# Edits to a nanobody designed against an HTH IS408-type domain-containing protein

The target was an HTH IS408-type domain-containing protein from Ferrimicrobium.

Target sequence: MRKIEEVLRLSAQGKSVRVISRETGVSRPSVATYLEKAAEHEIGWPLPAGMDVQALEQLLFAAVETPKSTPVIPNWQEVATEIQAHNRP

Starting nanobody: EVQLLESGGGEVQPGGSLRLSCAASGFTFSFSASSWYRQAPGKQREWVSVILRKGAIPYAESVKGRFTISRDNAKNTLYLQMSSLRAEDTAVYYCVRSGYSRDGGREYPVDYWGQGTLVTVKP

Predicted complex (target, then binder):
Amino acid sequence: MRKIEEVLRLSAQGKSVRVISRETGVSRPSVATYLEKAAEHEIGWPLPAGMDVQALEQLLFAAVETPKSTPVIPNWQEVATEIQAHNRP
Amino acid sequence: EVQLLESGGGEVQPGGSLRLSCAASGFTFSFSASSWYRQAPGKQREWVSVILRKGAIPYAESVKGRFTISRDNAKNTLYLQMSSLRAEDTAVYYCVRSGYSRDGGREYPVDYWGQGTLVTVKP
Repeated sequence: MRKIEEVLRLSAQGKSVRVISRETGVSRPSVATYLEKAAEHEIGWPLPAGMDVQALEQLLFAAVETPKSTPVIPNWQEVATEIQAHNRP
Repeated sequence: EVQLLESGGGEVQPGGSLRLSCAASGFTFSFSASSWYRQAPGKQREWVSVILRKGAIPYAESVKGRFTISRDNAKNTLYLQMSSLRAEDTAVYYCVRSGYSRDGGREYPVDYWGQGTLVTVKP
């Protein structure tokens, strides 16, 4: 139940997949999958108003597959920086 | 300054269709999420749908199969095609565009809201 938000929040604090799994009760493979999908869709923490929790759940739960590549725990600040457009006037 | 202007609202019979538009002015096309929310009188604002920069499109269960979000990047315009409208869809619909701003090494969510457009489905 609403563990997805806690996973993203803890990752933004710099905690490892192992620590996040222990603190949330979500399996380590699921934690890794959630973080990989969030990074893939450029979703950071806190969530912006355009991204609702229901939308997040659809994105993260849709077609969950076993990891086929090396899972990487995103640095959310680096991911958010890459999302941030530098098209300043 | 970024401004969002919704249009396309109005009155419609049950089962009818409307297409909402949200035109952006300014240079805000780099947003990570573009979405529609709605708020019926006396109720909390609720999420309807979002389209992400990379194209994923989740929908609220209450509108799935009836509403379609889309965008035209060349025109900086977000759309919501509404079909099979019901009385419970009556609400003010808001366009929201969001992303993250970086200033001083910190990342913050940035959200822009339109003024809303009223959709009324006659009972």

All structures and outcomes here were computed predictions, and none was measured in a laboratory.

(1) The edit p.Ser101Asp (sequential numbering along each chain) changed a CDR3 serine that had no consistent contact with the target. The variant was predicted to bind worse than the starting design, which remained the baseline. It could not be placed reliably on the target, so contacts did not explain the loss, although added negative charge may have suited this acidic site poorly.

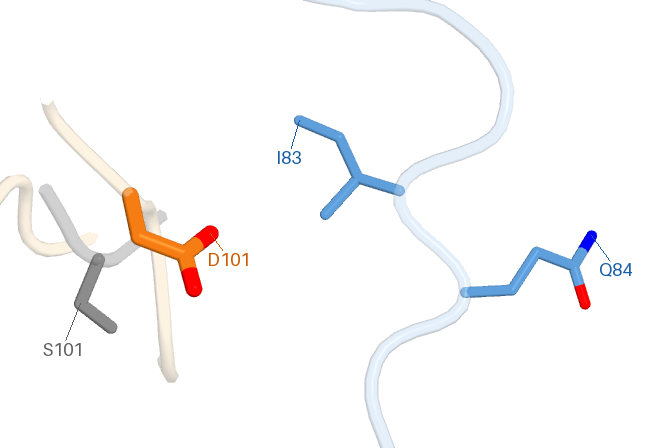
The edit p.Ser101Asp, with the old side chain in gray, the new one in orange, and target Ile83 and Gln84 in blue. The close-ups each come from a single predicted structure, whose polar contacts are dashed; only those that persist from model to model count as bonds in the text.

(2) In p.Lys54Arg+p.Tyr100Thr, the CDR2 lysine had formed a salt bridge with target Glu42. The CDR3 tyrosine had rested on target Gly44 and Pro48 and hydrogen-bonded to the backbone of Gly44 and Pro46. Predicted binding was far weaker, and no dependable complex emerged. Threonine was probably too short to replace the tyrosine, but the two edits were not separated.

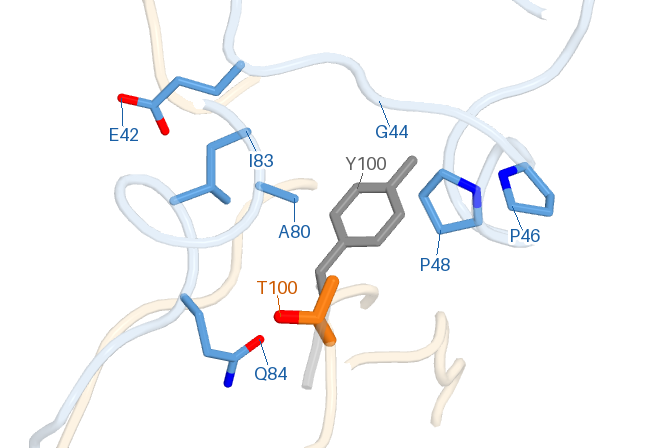
The edit p.Tyr100Thr, overlaid on the baseline pose, with target residues including Gly44, Pro46 and Pro48.

(3) The edit p.Pro58Tyr replaced a CDR2 proline lying against Ala55, Gln58 and Leu59 of a target helix. The calculation strongly disfavored it. The binding geometry was uncertain, but an aromatic ring may have been too bulky so close to the helix.

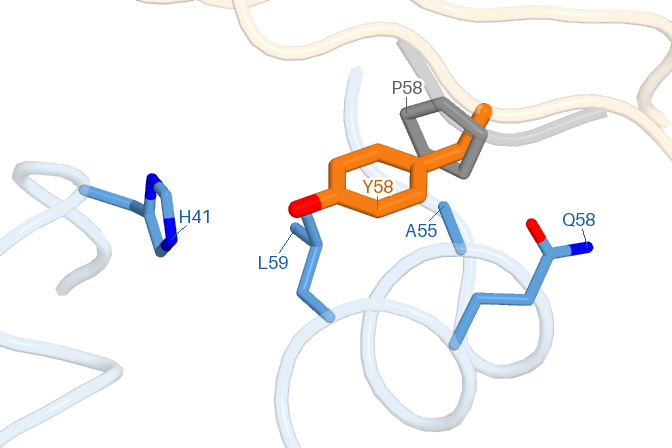
The edit p.Pro58Tyr, overlaid on the baseline pose, with target His41, Ala55, Gln58 and Leu59.

(4) The variant p.Ser101Leu+p.Asp111Trp changed two CDR3 residues. Ser101 had no regular partner, whereas Asp111 had touched target Pro48 and Ala49 and hydrogen-bonded to the Ala49 backbone. The pair was predicted to bind far worse and had no well-defined placement. Loss of the aspartate's hydrogen bond was a plausible cause, though neither edit was isolated.

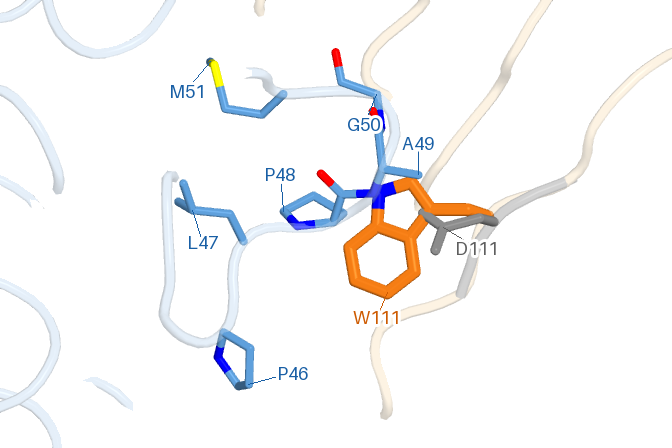
The edit p.Asp111Trp, overlaid on the baseline pose, with target Pro46 through Met51.

(5) The single edit p.Asp111Leu put a nonpolar side chain of similar shape in place of the aspartate beside target Pro48 and Ala49. Predicted binding was much weaker, with no reliable contacts to inspect. A leucine side chain cannot accept a hydrogen bond, which suggested that polarity mattered here.

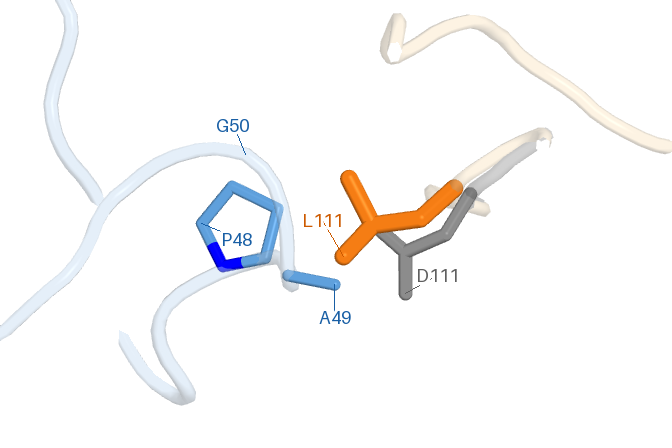
The edit p.Asp111Leu, overlaid on the baseline pose, with target Pro48, Ala49 and Gly50.

(6) With p.Asp111Val, the same partner of target Pro48 and Ala49 became a compact, branched residue. This too was strongly disfavored, and the complex was poorly defined. Since small and large hydrophobic replacements fared alike, the missing carboxylate seemed a likelier cause than bulk.

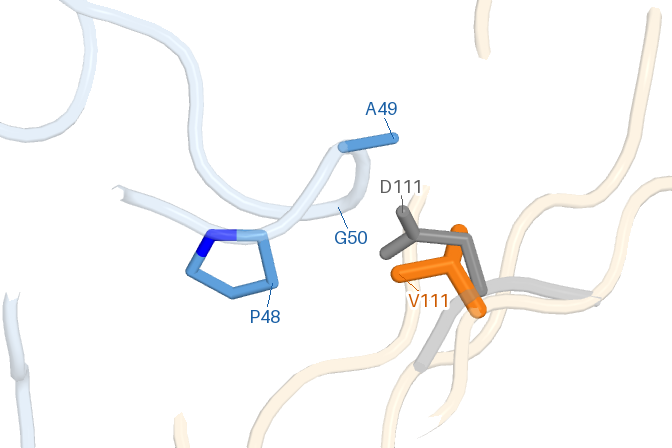
The edit p.Asp111Val, overlaid on the baseline pose, with target Pro48, Ala49 and Gly50.

(7) In p.Ala56Pro+p.Ser101Arg, the CDR2 alanine had only grazed target His41 and Leu59, and the serine had no lasting contact. The variant was predicted to bind better and became the baseline. Pro56 settled against both target residues, Arg101 found no consistent partner, and binder Ala33 lost contact with target Gly50. Proline may have added nonpolar surface and stiffened the loop, but this comparison alone could not assign the gain.

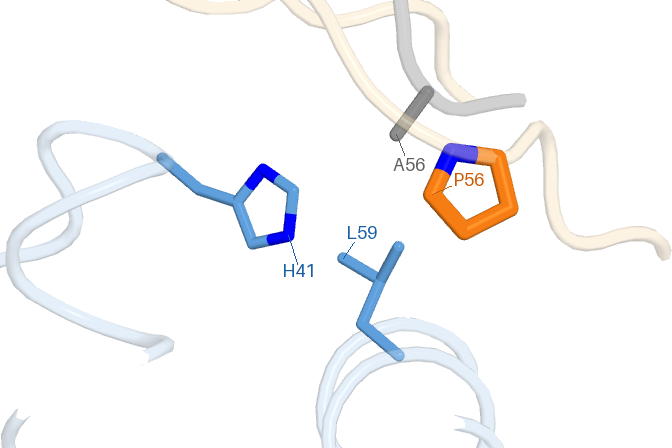
The edit p.Ala56Pro with target His41 and Leu59.

(8) The edit p.Leu52Tyr altered a CDR2 leucine that sat against target His41 and Leu59. Predicted binding was far weaker than for the new baseline. No trustworthy arrangement was obtained; the longer, more polar tyrosine may not have fitted the space that leucine filled.

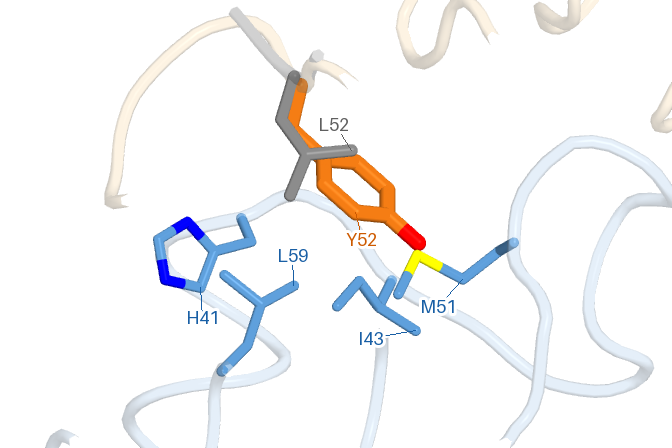
The edit p.Leu52Tyr, overlaid on the baseline pose, with target His41, Ile43, Met51 and Leu59.

(9) In CDR1, p.Ser35Met replaced a serine that lightly brushed target Gly50 in this baseline. The calculation disfavored it by a wide margin and left the orientation unresolved. The target loop probably passed too close to accommodate a long side chain.

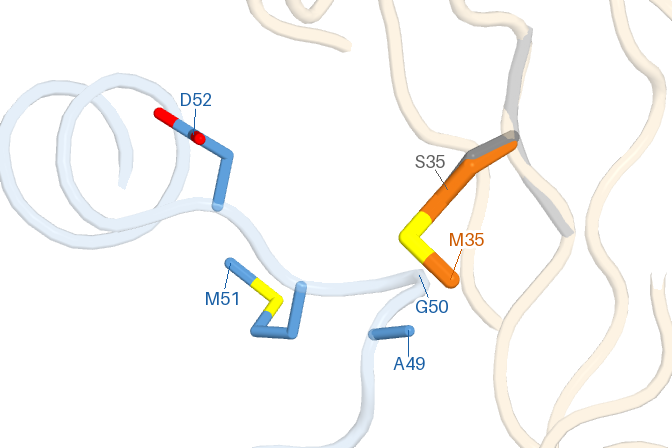
The edit p.Ser35Met, overlaid on the baseline pose, with target Ala49 through Asp52.

(10) The edit p.Pro58Val changed the proline facing target Ala55, Gln58 and Leu59. Predicted binding was stronger, and the edit was carried forward. Valine kept those partners while the binder shifted. Binder Ala33 regained target Gly50, and binder Lys54 hydrogen-bonded to the backbone of target Glu40. Packing was lost between binder Tyr37 and target Ala49, and between binder Pro56 and target Leu59. Unlike tyrosine, valine may have been compact enough to allow a better seating against the helix.

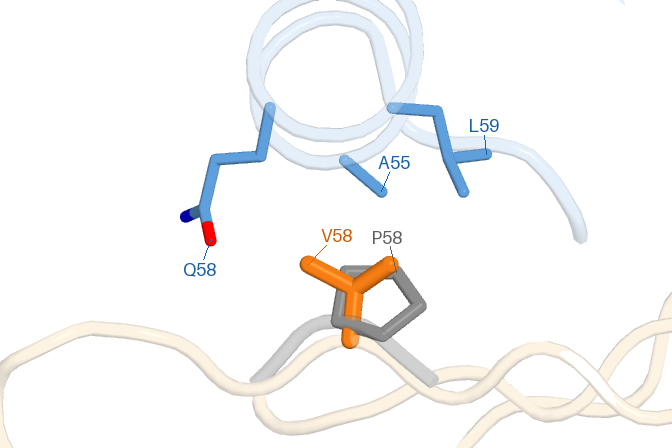
The edit p.Pro58Val with target Ala55, Gln58 and Leu59.

(11) In p.Ala33Phe+p.Tyr59Arg, the CDR1 alanine had touched only target Gly50, and the CDR2 tyrosine had hydrogen-bonded through its backbone to target Gln58. The calculation favored the pair, which became the baseline. Phe33 reached target Glu42, Ile43, Pro48, Gly50 and Met51, while Arg59 kept the backbone bond. Binder Ser32 gained a hydrogen bond to target Glu42 and binder Tyr37 again lay against target Ala49, but binder Val96 lost target Gly50. The ring plausibly filled a largely nonpolar hollow in the loop, although its effect was not separated from that of Arg59.

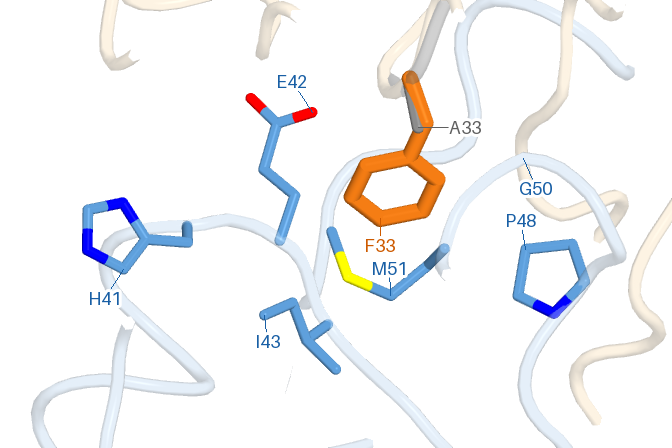
The edit p.Ala33Phe, with the old binder overlaid on the new pose and target residues including Ile43, Pro48 and Met51.

(12) The variant p.Phe29Gln+p.Phe33Tyr changed two CDR1 rings. Phe29 had no stable target contact, while Phe33 had lain among target Glu42, Ile43, Pro48, Gly50 and Met51. It was predicted to bind far worse. Tyr33 kept most of that packing and hydrogen-bonded to the backbone of target Glu42 and Ile43, but the binder moved and its Ser32 lost the bond to Glu42. Accommodating the hydroxyl may have been costly, or Phe29 may have supported the shape of CDR1.

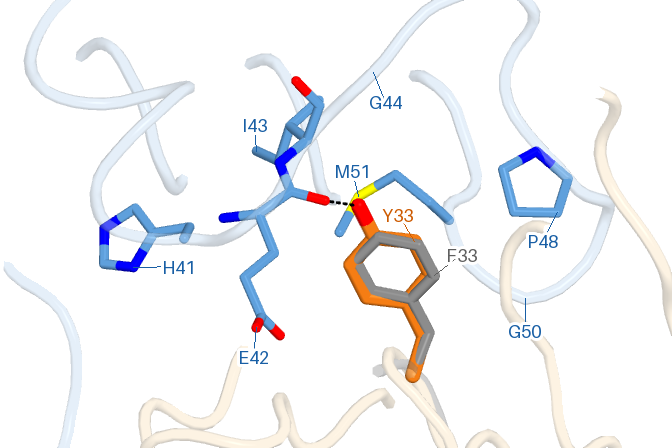
The edit p.Phe33Tyr, with the old binder overlaid on the new pose and target residues including Glu42, Ile43 and Met51.

(13) The edit p.Phe31Lys replaced another CDR1 ring without a regular target partner. Predicted binding was weaker. Lys31 touched target Glu42 but formed no salt bridge. The binder shifted, its Ser32 and Phe33 lost their contacts with Glu42, and its Tyr37 no longer packed against target Ala49. The new contact apparently did not repay these losses.

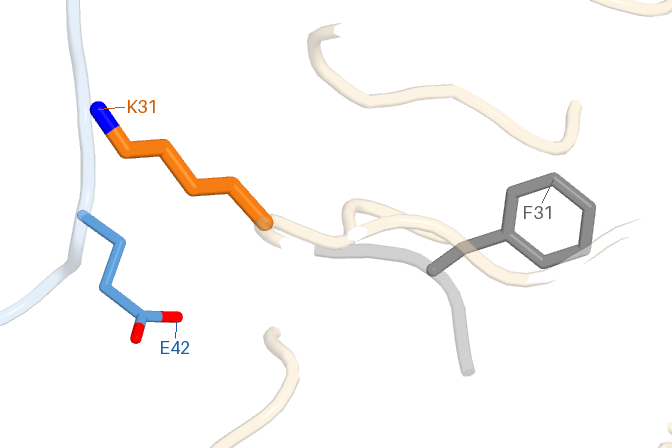
The edit p.Phe31Lys, with the old binder overlaid on the new pose beside target Glu42.

(14) In p.Leu52Val+p.Ser98Asp, the leucine had contacted target His41, Met51 and Leu59. The CDR3 serine had touched target Pro48 and hydrogen-bonded to the backbone of target Gly50. The pair was heavily disfavored and could not be positioned with confidence. Valine may have fallen short of the nonpolar patch, or aspartate may have buried a charge against the loop.

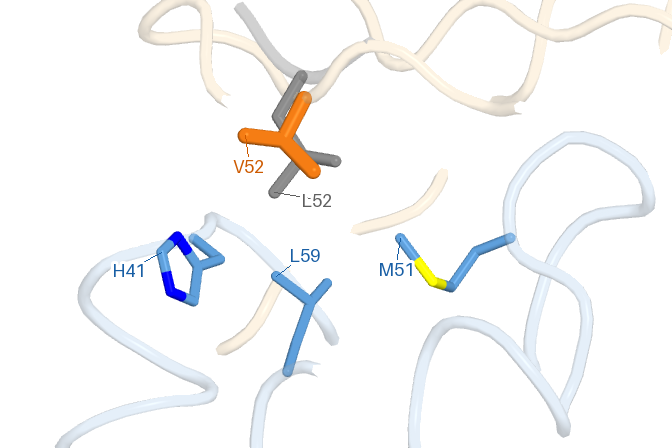
The edit p.Leu52Val, overlaid on the baseline pose, with target His41, Met51 and Leu59.

(15) The variant p.Ser98Leu+p.Asp111Thr changed two neighbors of target Pro48, which had hydrogen-bonded to the target backbone at Gly50 and Ala49, respectively. It was predicted to bind much worse, with no convincing complex. Disruption of those bonds was a likely reason, though each edit's share was unknown.

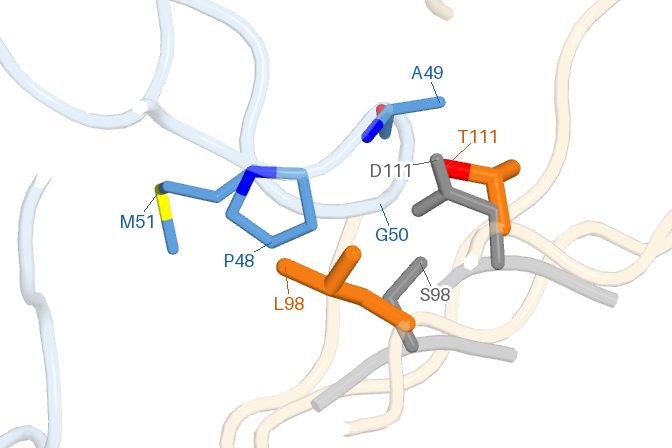
The edits p.Ser98Leu+p.Asp111Thr, overlaid on the baseline pose, with target Pro48 through Met51.

(16) The edit p.Arg101Ser restored the original residue where arginine had made no persistent contact. Predicted binding was essentially unchanged, and the baseline kept Arg101. Serine likewise found no steady partner, which suggested that p.Ala56Pro had supplied the gain in variant 7.

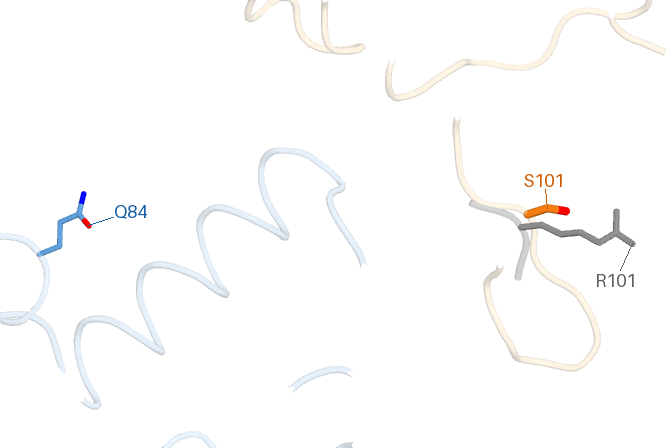
The edit p.Arg101Ser with target Gln84.

The best design was variant 11, carrying p.Ala33Phe+p.Ala56Pro+p.Pro58Val+p.Tyr59Arg+p.Ser101Arg. It was predicted to bind far better than the starting design, and its interface was modelled with moderate confidence.

Final nanobody: EVQLLESGGGEVQPGGSLRLSCAASGFTFSFSFSSWYRQAPGKQREWVSVILRKGPIVRAESVKGRFTISRDNAKNTLYLQMSSLRAEDTAVYYCVRSGYRRDGGREYPVDYWGQGTLVTVKP

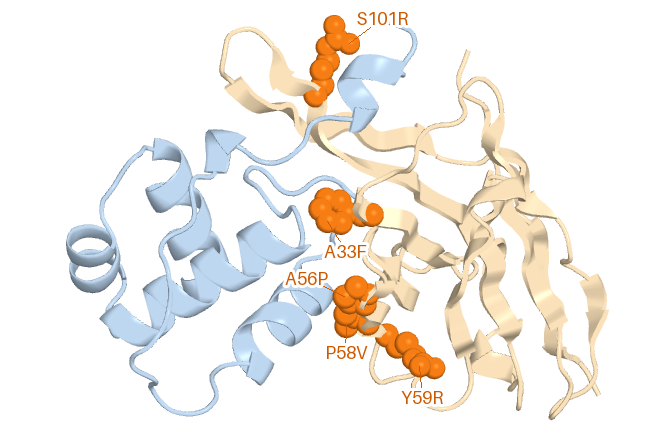
The final complex, with the target in pale blue, the binder in pale orange, and side chains that differ from the start as orange spheres.

Overall, the predictions favored a binder that hydrogen-bonded to the backbone of the target's Gly44 to Gly50 loop through Ser35, Tyr37, Ser98, Tyr100 and Asp111. Every variant that replaced one of these was strongly disfavored, although only Ser35 and Asp111 were edited alone and Tyr37 was never changed. Beside this polar network, the favored design had well-sized nonpolar residues: Phe33 against the target loop, Leu52 on target His41, Met51 and Leu59, and Val58 on the helix, with Pro56 nearby. Binder Ser32 and Arg53 gave target Glu42 a hydrogen bond and a salt bridge, respectively.

The predictions argued against tyrosine at binder positions 52 and 58, methionine at 35, lysine at 31 and nonpolar residues at 111. Tyrosine at 33 was disfavored when paired with glutamine at 29, despite its added hydrogen bonds. Position 101 tolerated serine or arginine, whereas aspartate weakened predicted binding.